Antibody variants against the phosphocarrier protein HPr

An arginine on a helix of HPr, the target protein from Negativicutes, marks the site where this antibody fragment's heavy chain (HC) and light chain (LC) meet it.

Target: MCQTVHCAVKGRLVGFRFILDGSDCIMTQEVVTIENKTGIHARPASIFVQTATKFKSKIQLKAKGKTVDAKSILMIMSLGLVKGTEITILADGPDEADAVKALKDLVDSKFGEE

Starting design: VH: QVQLVQSGAEVKKPGASVKVSCKASGYNFKLFLINWMRQAPGQGLEWMGWIYPVVDLTTYADKFQGRVTFTLDTSISTAYMELSRLRSDDTAVYYCARSPVSAGNPAVNKWGQGTLVTVSS VL: DVVMTQSPLSLPVTLGQPASISCRSSQSLLEDDDSNSLHWYLQKPGQSPQLLIYLASKRAWGVPDRFSGSGSGTDFTLKISRVEAEDVGVYYCMQNLDLRATFGQGTKLEIK

Predicted structure:
């Protein structure tokens, strides 16, 4: 479920989306929790970054009070994303909704870990 | 039980294309990489790349970039490998095989039975 | 490209005797979790390859304990403590560091 929460304007909730008056929100974000046992180490990080790089949108990952470029393997690994960490995936661009959905689905899949 | 069942042998002429299928069963198809390898007669194994169904992400070995395409039909848990502009040295047995992403056991661990593709004039 | 070099390429062995196969990589296979992304496969005549050892030293399910793997970084060894007739085939090492794989040339084990 994608959320458009970038614009802090009065709106109504439809599912987990805010509907704003006019078309002011140009950014999509989603909050997800890391649930795979090993967290986002080299292999999961590589897949995450490669998936993000498929998309034209600018993509950021927010965690632990930091916001980093989701297309940079070094930046993603620097965050030390372990099981239980809440992350926010933010995308801004022509394919932002697809980007957020793909990355959320990837994290929710636990990168194929049991 | 985990199975990968591949399509049957093919005979092709130089310049043609071939599309090999790999039907998976016994596990959650979307959660594992599908790797493609080949083995020319009497030769060793060669990795061609993989596809990751959950995000439809592909990676190709440099040697095959521009000639190979991996696709999916997730509704029937099937992966496809298409190799174009075939040459006689593309004669080989082609394998699909799954691997996890995780660092726990990242090895390619279940293999299809192989598909012989013969390219001859 | 990570180059994997196996030796020997041909390994005739007397039944019941030990065998050893070496695999060397052109760069370190050590991951950030201190594991080595090096795996060993056996391809018996007429069959698809089967996994023997993963992460340099861990036996796959159902693999007899006469098979063992060791090594780290760039130098790895597969050992068979007592070769049996069913061990005949071609052995491959394979690395998949960064999820891009390469195989060694193969070692053909035969009973002499």
């Amino acid at each position: 479920m994608c959320q458009t929460v970038h614009c802090a304007v009065k709106g109504r909730l439809v599912g987990f989306r805010f509907i704003l008056d006019g078309s002011d929100c140009i950014m999509t974000q989603e909050v997800v929790t890391i649930e795979n046992k090993t967290g986002i180490h080299a292999r999961p990080a590589s897949i995450f970054v490669q998936t993000a790089t498929k998309f034209k949108s600018k993509i950021q990952l927010k965690a632990k009070g930091k916001t980093v470029d989701a297309k940079s393997i070094l930046m993603i690994m620097s965050l030390g994303l372990v099981k239980g960490t809440e992350i926010t995936i933010l995308a801004d661009g022509p394919d932002e909704a697809d980007a957020v959905k793909a990355l959320k689905d990837l994290v929710d899949s636990k990168f194929g870990e049991e | 039980q985990v199975q990968l069942v591949q399509s049957g042998a093919e005979v092709k002429k130089p310049g043609a294309s071939v599309k090999v299928s790999c039907k998976a069963s016994g596990y959650n198809f979307k959660l594992f990489l599908i790797n493609w390898m080949r083995q020319a007669p009497g030769q060793g194994l060669e990795w061609m790349g993989w596809i990751y169904p959950v995000v439809d992400l592909t990676t190709y070995a440099d040697k095959f970039q521009g000639r190979v395409t991996f696709t999916l039909d997730t509704s029937i848990s099937t992966a496809y490998m298409e190799l174009s502009r075939l040459r006689s040295d593309d004669t080989a047995v082609y394998y699909c095989a799954r691997s996890p992403v995780s660092a726990g056991n990242p090895a390619v661990n279940k293999w299809g039975q192989g598909t012989l593709v013969t390219v001859s004039s | 490209d990570v180059v994997m070099t196996q030796s020997p390429l041909s390994l005739p062995v007397t039944l019941g005797q030990p065998a050893s196969i070496s695999c060397r990589s052109s760069q370190s296979l050590l991951e950030d979790d201190d594991s080595n992304s090096l795996h060993w496969y056996l391809q018996k005549p007429g069959q698809s390859p089967q996994l023997l050892i993963y992460l340099a030293s861990k036996r796959a399910w159902g693999v007899p304990d006469r098979f063992s793997g060791s090594g780290s970084g760039t130098d790895f060894t597969l050992k068979i403590s007592r070769v049996e007739a069913e061990d005949v085939g071609v052995y491959y090492c394979m690395q998949n560091l960064d999820l891009r794989a390469t195989f060694g040339q193969g070692t053909k084990l035969e009973i002499k």

All structures and effects on binding here are computed predictions, not measurements. Numbering runs sequentially along each chain, and residues without HC or LC belong to the target.

1. Q: HC Tyr52, in CDR-H2, rests against Ile47 and Leu106. Is it true that HC Tyr52→Asn would leave binding unaffected? A: No, predicted binding drops sharply from the start, with no reliable pose. Asparagine is probably too small and polar to cover these hydrophobic residues.

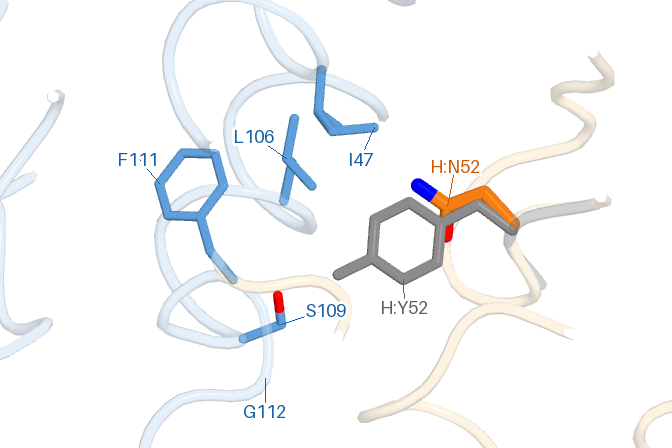
HC Tyr52→Asn is overlaid on the earlier pose near Ile47 and Leu106, with the old side chain gray, the new one orange and target residues blue. Each close-up shows one of several predicted models, with close polar atoms joined by dashes; some don't hold up in repeat predictions, and the text doesn't count them.

2. Q: HC Leu33, in CDR-H1, has no steady target contact, while LC Leu99, in CDR-L3, touches Arg43 and Ile47. Does HC Leu33→Val + LC Leu99→Glu improve or worsen binding? A: It greatly worsens predicted binding and leaves the pose uncertain. Burying a charge beside Ile47 may be costly, though either edit could be responsible.

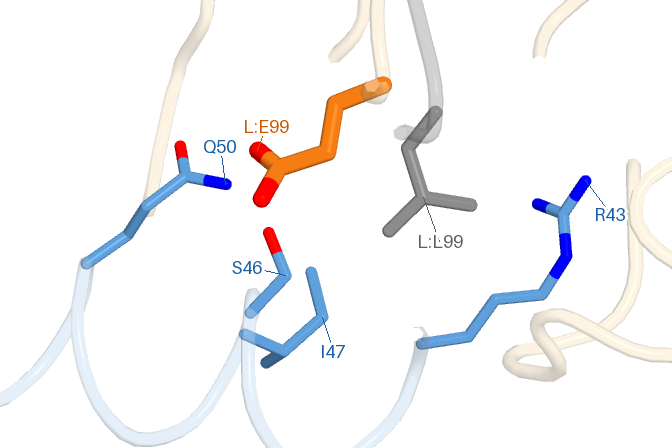
LC Leu99→Glu is overlaid on the earlier pose near Arg43 and Ile47.

3. Q: HC Trp50, in CDR-H2, shares Ile47 with LC Leu99. What consequence does HC Trp50→Leu + LC Leu99→Pro have? A: Modelled binding becomes much weaker, and no dependable arrangement emerges. Together the edits likely strip hydrophobic cover from Ile47.

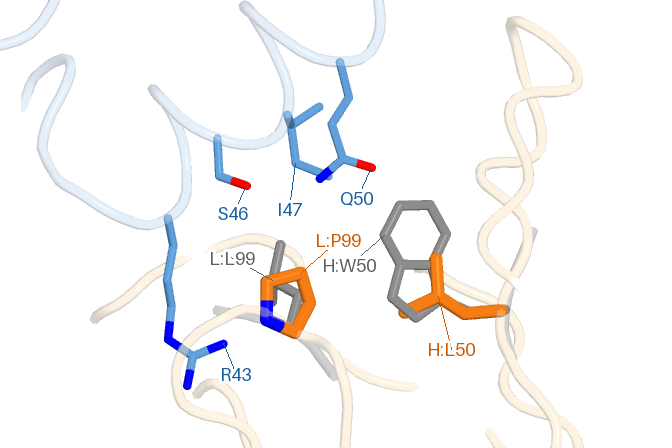
HC Trp50→Leu + LC Leu99→Pro is overlaid on the earlier pose near Arg43 and Ile47.

4. Q: HC Tyr52 covers Ile47 and Leu106, and LC Glu31, in CDR-L1, forms a salt bridge with Arg43. Would HC Tyr52→Phe + LC Glu31→Leu leave binding unaffected? A: No, binding is expected to drop. A hydroxyl and a charge disappear together, and the pose is too uncertain to show which matters.

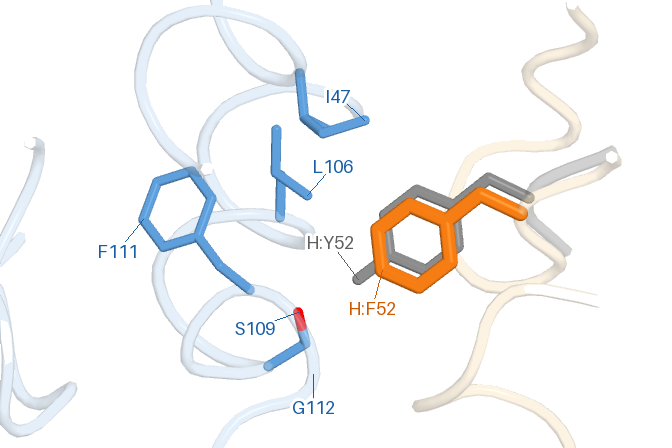
HC Tyr52→Phe is shown with Ile47, Leu106 and Phe111.

5. Q: HC Leu31, in CDR-H1, leans on Ser109. Can you tell me whether HC Leu31→His improves or worsens binding? A: It greatly improves predicted binding, and this mutant becomes the running best. Histidine keeps the Ser109 contact, and its backbone hydrogen-bonds to that of Gly112. HC Phe32 also reaches Gly112, and HC Val101 and HC Ser102 pair backbones with Phe111, although HC Thr59 loses its bond to Gln50. The more polar side chain may help both loops settle against the target's tail.

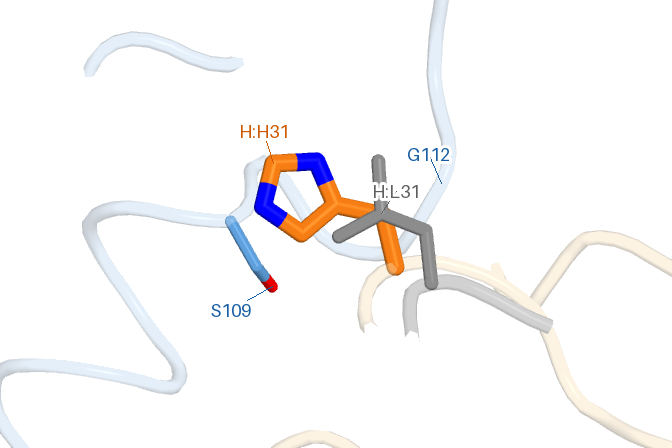
HC Leu31→His is shown with Ser109 and Gly112.

6. Q: HC Val101, in CDR-H3, nestles among Arg43, Ile47 and Phe111. What does HC Val101→Met do to binding? A: Computed binding becomes much weaker. Methionine adds contact with Pro44 but loses the backbone bond to Phe111, while HC His31 and HC Phe32 lose their links to Gly112. The longer side chain probably pushes the tail away.

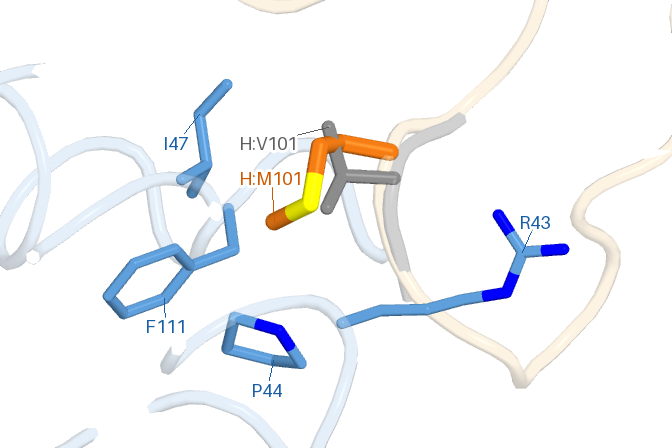
HC Val101→Met is shown with Arg43, Pro44, Ile47 and Phe111.

7. Q: HC Val55, in CDR-H2, touches Thr51 and Leu106, and its backbone bonds to Lys54. Is it true that HC Val55→Gln would make no difference? A: No, predicted binding falls steeply, without a trustworthy pose. This largely nonpolar spot seems unsuited to a longer, polar side chain.

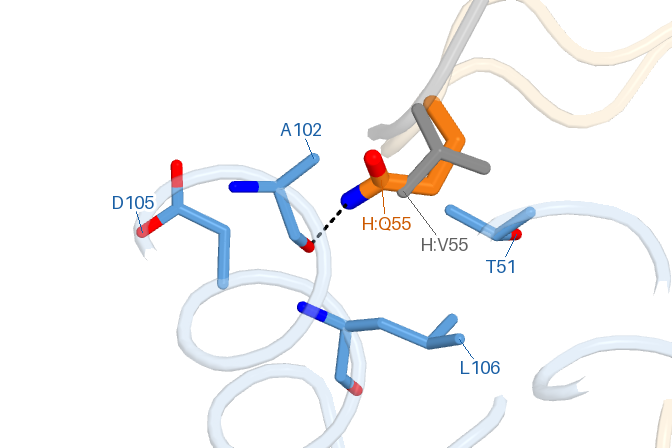
HC Val55→Gln is shown with Thr51, Ala102 and Leu106.

8. Q: LC Asn96, in CDR-L3, hydrogen-bonds to Arg43 through both backbone and side chain. Does LC Asn96→Thr help or hurt? A: Neither; the prediction looks neutral, and the edit is not kept. Threonine retains only the backbone bond. Arg43 also loses contacts with HC Pro106 and LC Ser37, but new bonds from HC Val101 to Arg43 and LC Asp32 to His41 may compensate.

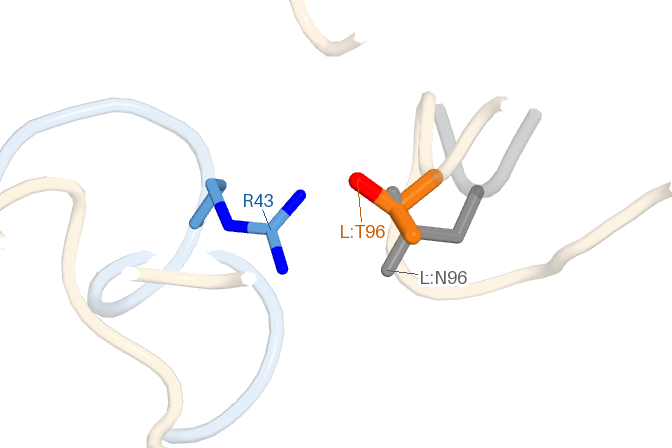
LC Asn96→Thr is shown with Arg43.

9. Q: HC Asp56, in CDR-H2, bonds to Lys54 through its backbone. What consequence does HC Asp56→Tyr have? A: Essentially none is predicted, so the running best stands. Tyrosine makes the same backbone bond, which suggests the side chain matters little.

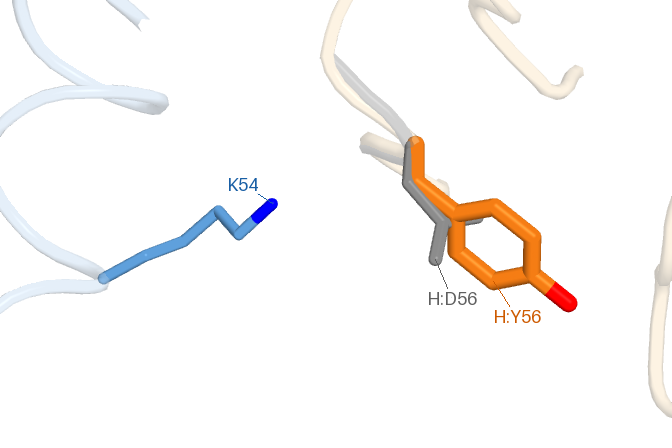
HC Asp56→Tyr is shown with Lys54.

10. Q: HC Thr59, in CDR-H2, now only grazes Gln50. Would HC Thr59→His leave binding unaffected? A: Yes, modelled binding is about the same, and threonine stays. HC Val101 gains a backbone bond to Arg43, but histidine itself just brushes Gln50, apparently too peripheral to matter.

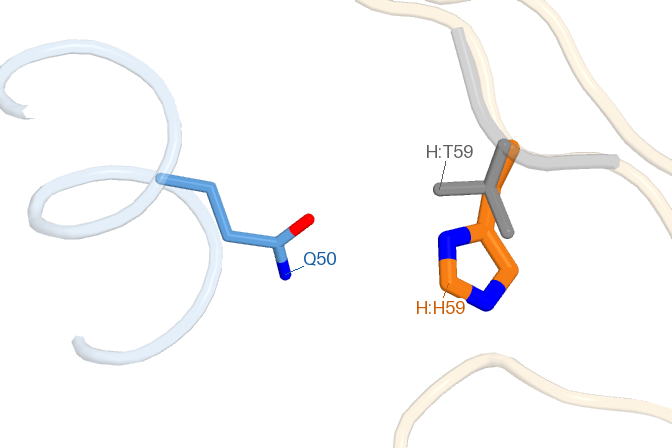
HC Thr59→His is shown with Gln50.

11. Q: LC Ser37, in CDR-L1, hydrogen-bonds to Arg43. Can you tell me whether LC Ser37→Leu improves or worsens binding? A: It improves predicted binding and is carried forward. Leucine lies against Arg43, the HC Val101 backbone bonds to that arginine, and LC Glu31 gains contact with Ala42. Arginine offers packing surface as well as charge, so leucine plausibly braces it while other groups supply hydrogen bonds.

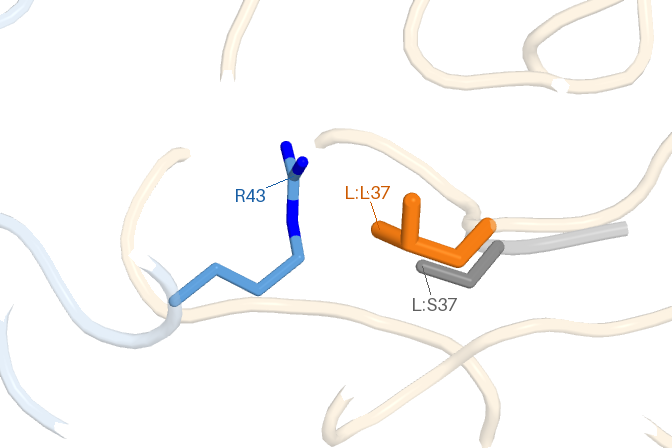
LC Ser37→Leu is shown with Arg43.

12. Q: LC Glu31 now touches Ala42 as well as its salt-bridge partner, Arg43. What follows from LC Glu31→Ile? A: Binding is predicted to become much weaker. Isoleucine makes no lasting contact, and LC Asp32 loses its bond to Ala42, although LC Asn96 gains a backbone bond to Arg43. Isoleucine likely lacks the reach and polar tip this position needs.

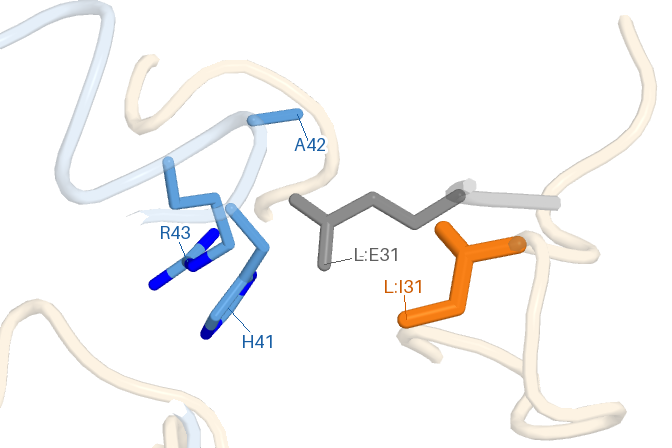
LC Glu31→Ile is shown with His41, Ala42 and Arg43.

13. Q: HC Phe32, in CDR-H1, rests on Gly112, and LC Glu31 still pairs with Arg43. Is it true that HC Phe32→Thr + LC Glu31→Tyr would leave binding unaffected? A: No, computed binding rises, and both edits join the running best. Tyrosine lies along His41, Ala42 and Arg43, hydrogen-bonding to the backbone of the latter two, while threonine scarcely reaches Gly112. The HC Pro100 and LC Asn96 backbones gain bonds to Arg43; bonds from HC Ser102 to His41 and LC Asp32 to Ala42 disappear. Tyrosine's contacts may replace the salt bridge, but neither edit can be credited alone.

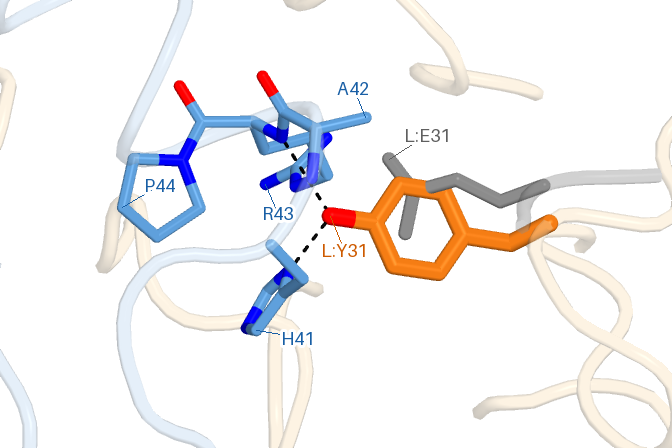
LC Glu31→Tyr is shown with His41, Ala42 and Arg43.

14. Q: HC Ala103, in CDR-H3, lightly brushes Thr38 and Arg43. Does HC Ala103→Ser improve or worsen binding? A: It worsens predicted binding. Serine only skims Glu113. HC Thr59 regains its Gln50 bond, but HC His31 and HC Pro100 lose their hold on Gly112, and HC Val54 leaves Leu106. The contacts do not explain why so small an edit reaches so far.

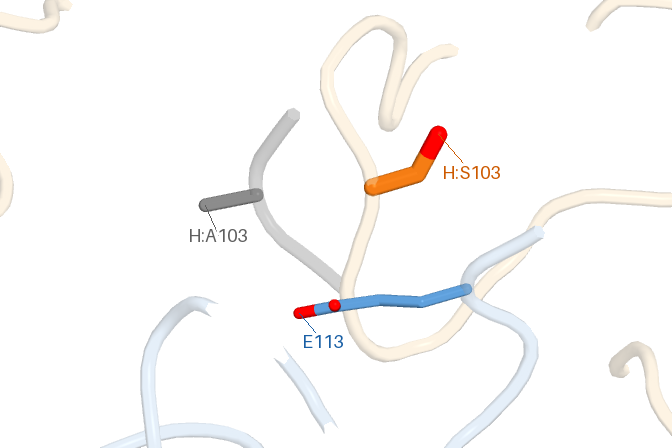
HC Ala103→Ser is shown with Glu113, with the old binder overlaid on the new pose.

15. Q: HC Trp50 covers Ile47, and LC Tyr31 spans His41 to Arg43. What consequence does HC Trp50→Tyr + LC Tyr31→Pro have? A: Expected binding becomes much weaker. HC Tyr50 still meets Ile47, but proline has no stable contact, and backbone bonds to Phe111 and Gly112 vanish. Losing the LC tyrosine is a plausible cause, though the HC edit may contribute.

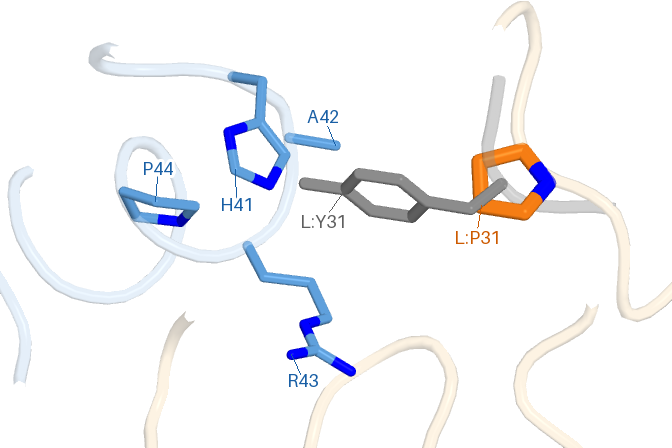
LC Tyr31→Pro is shown with His41, Ala42 and Arg43.

The overall best is mutant 13, carrying HC Leu31→His + HC Phe32→Thr + LC Glu31→Tyr + LC Ser37→Leu. It is predicted to bind far better than the start, with a confidently modelled interface.

Final design: VH: QVQLVQSGAEVKKPGASVKVSCKASGYNFKHTLINWMRQAPGQGLEWMGWIYPVVDLTTYADKFQGRVTFTLDTSISTAYMELSRLRSDDTAVYYCARSPVSAGNPAVNKWGQGTLVTVSS VL: DVVMTQSPLSLPVTLGQPASISCRSSQSLLYDDDSNLLHWYLQKPGQSPQLLIYLASKRAWGVPDRFSGSGSGTDFTLKISRVEAEDVGVYYCMQNLDLRATFGQGTKLEIK

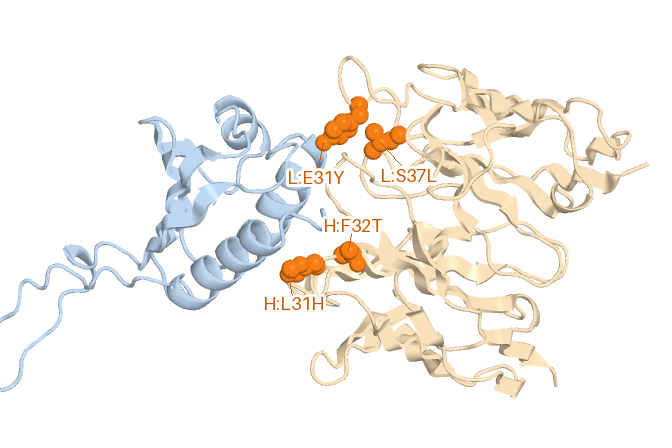
The final complex shows the target in pale blue and the binder in pale orange, with side chains changed from the start as orange spheres.

On HPr's helices, the predictions favor hydrophobic cover for Ile47 and Leu106: aromatic HC Trp50 and HC Tyr52, alongside aliphatic HC Val54, HC Val55, HC Leu57 and LC Leu99. Around Arg43, they favor packing from LC Leu37, hydrogen bonds from the binder's backbone, and a long side chain with a polar tip, such as LC Tyr31. At the tail, they favor backbone pairing with Phe111 and Gly112 through HC His31, compact HC Val101 and HC Ser102.

HC positions 56 and 59 and LC position 96 tolerate the replacements tried. The predictions argue against polar or charged substitutes on the hydrophobic patch, a longer side chain at HC 101, serine at HC 103, and purely aliphatic residues at LC 31.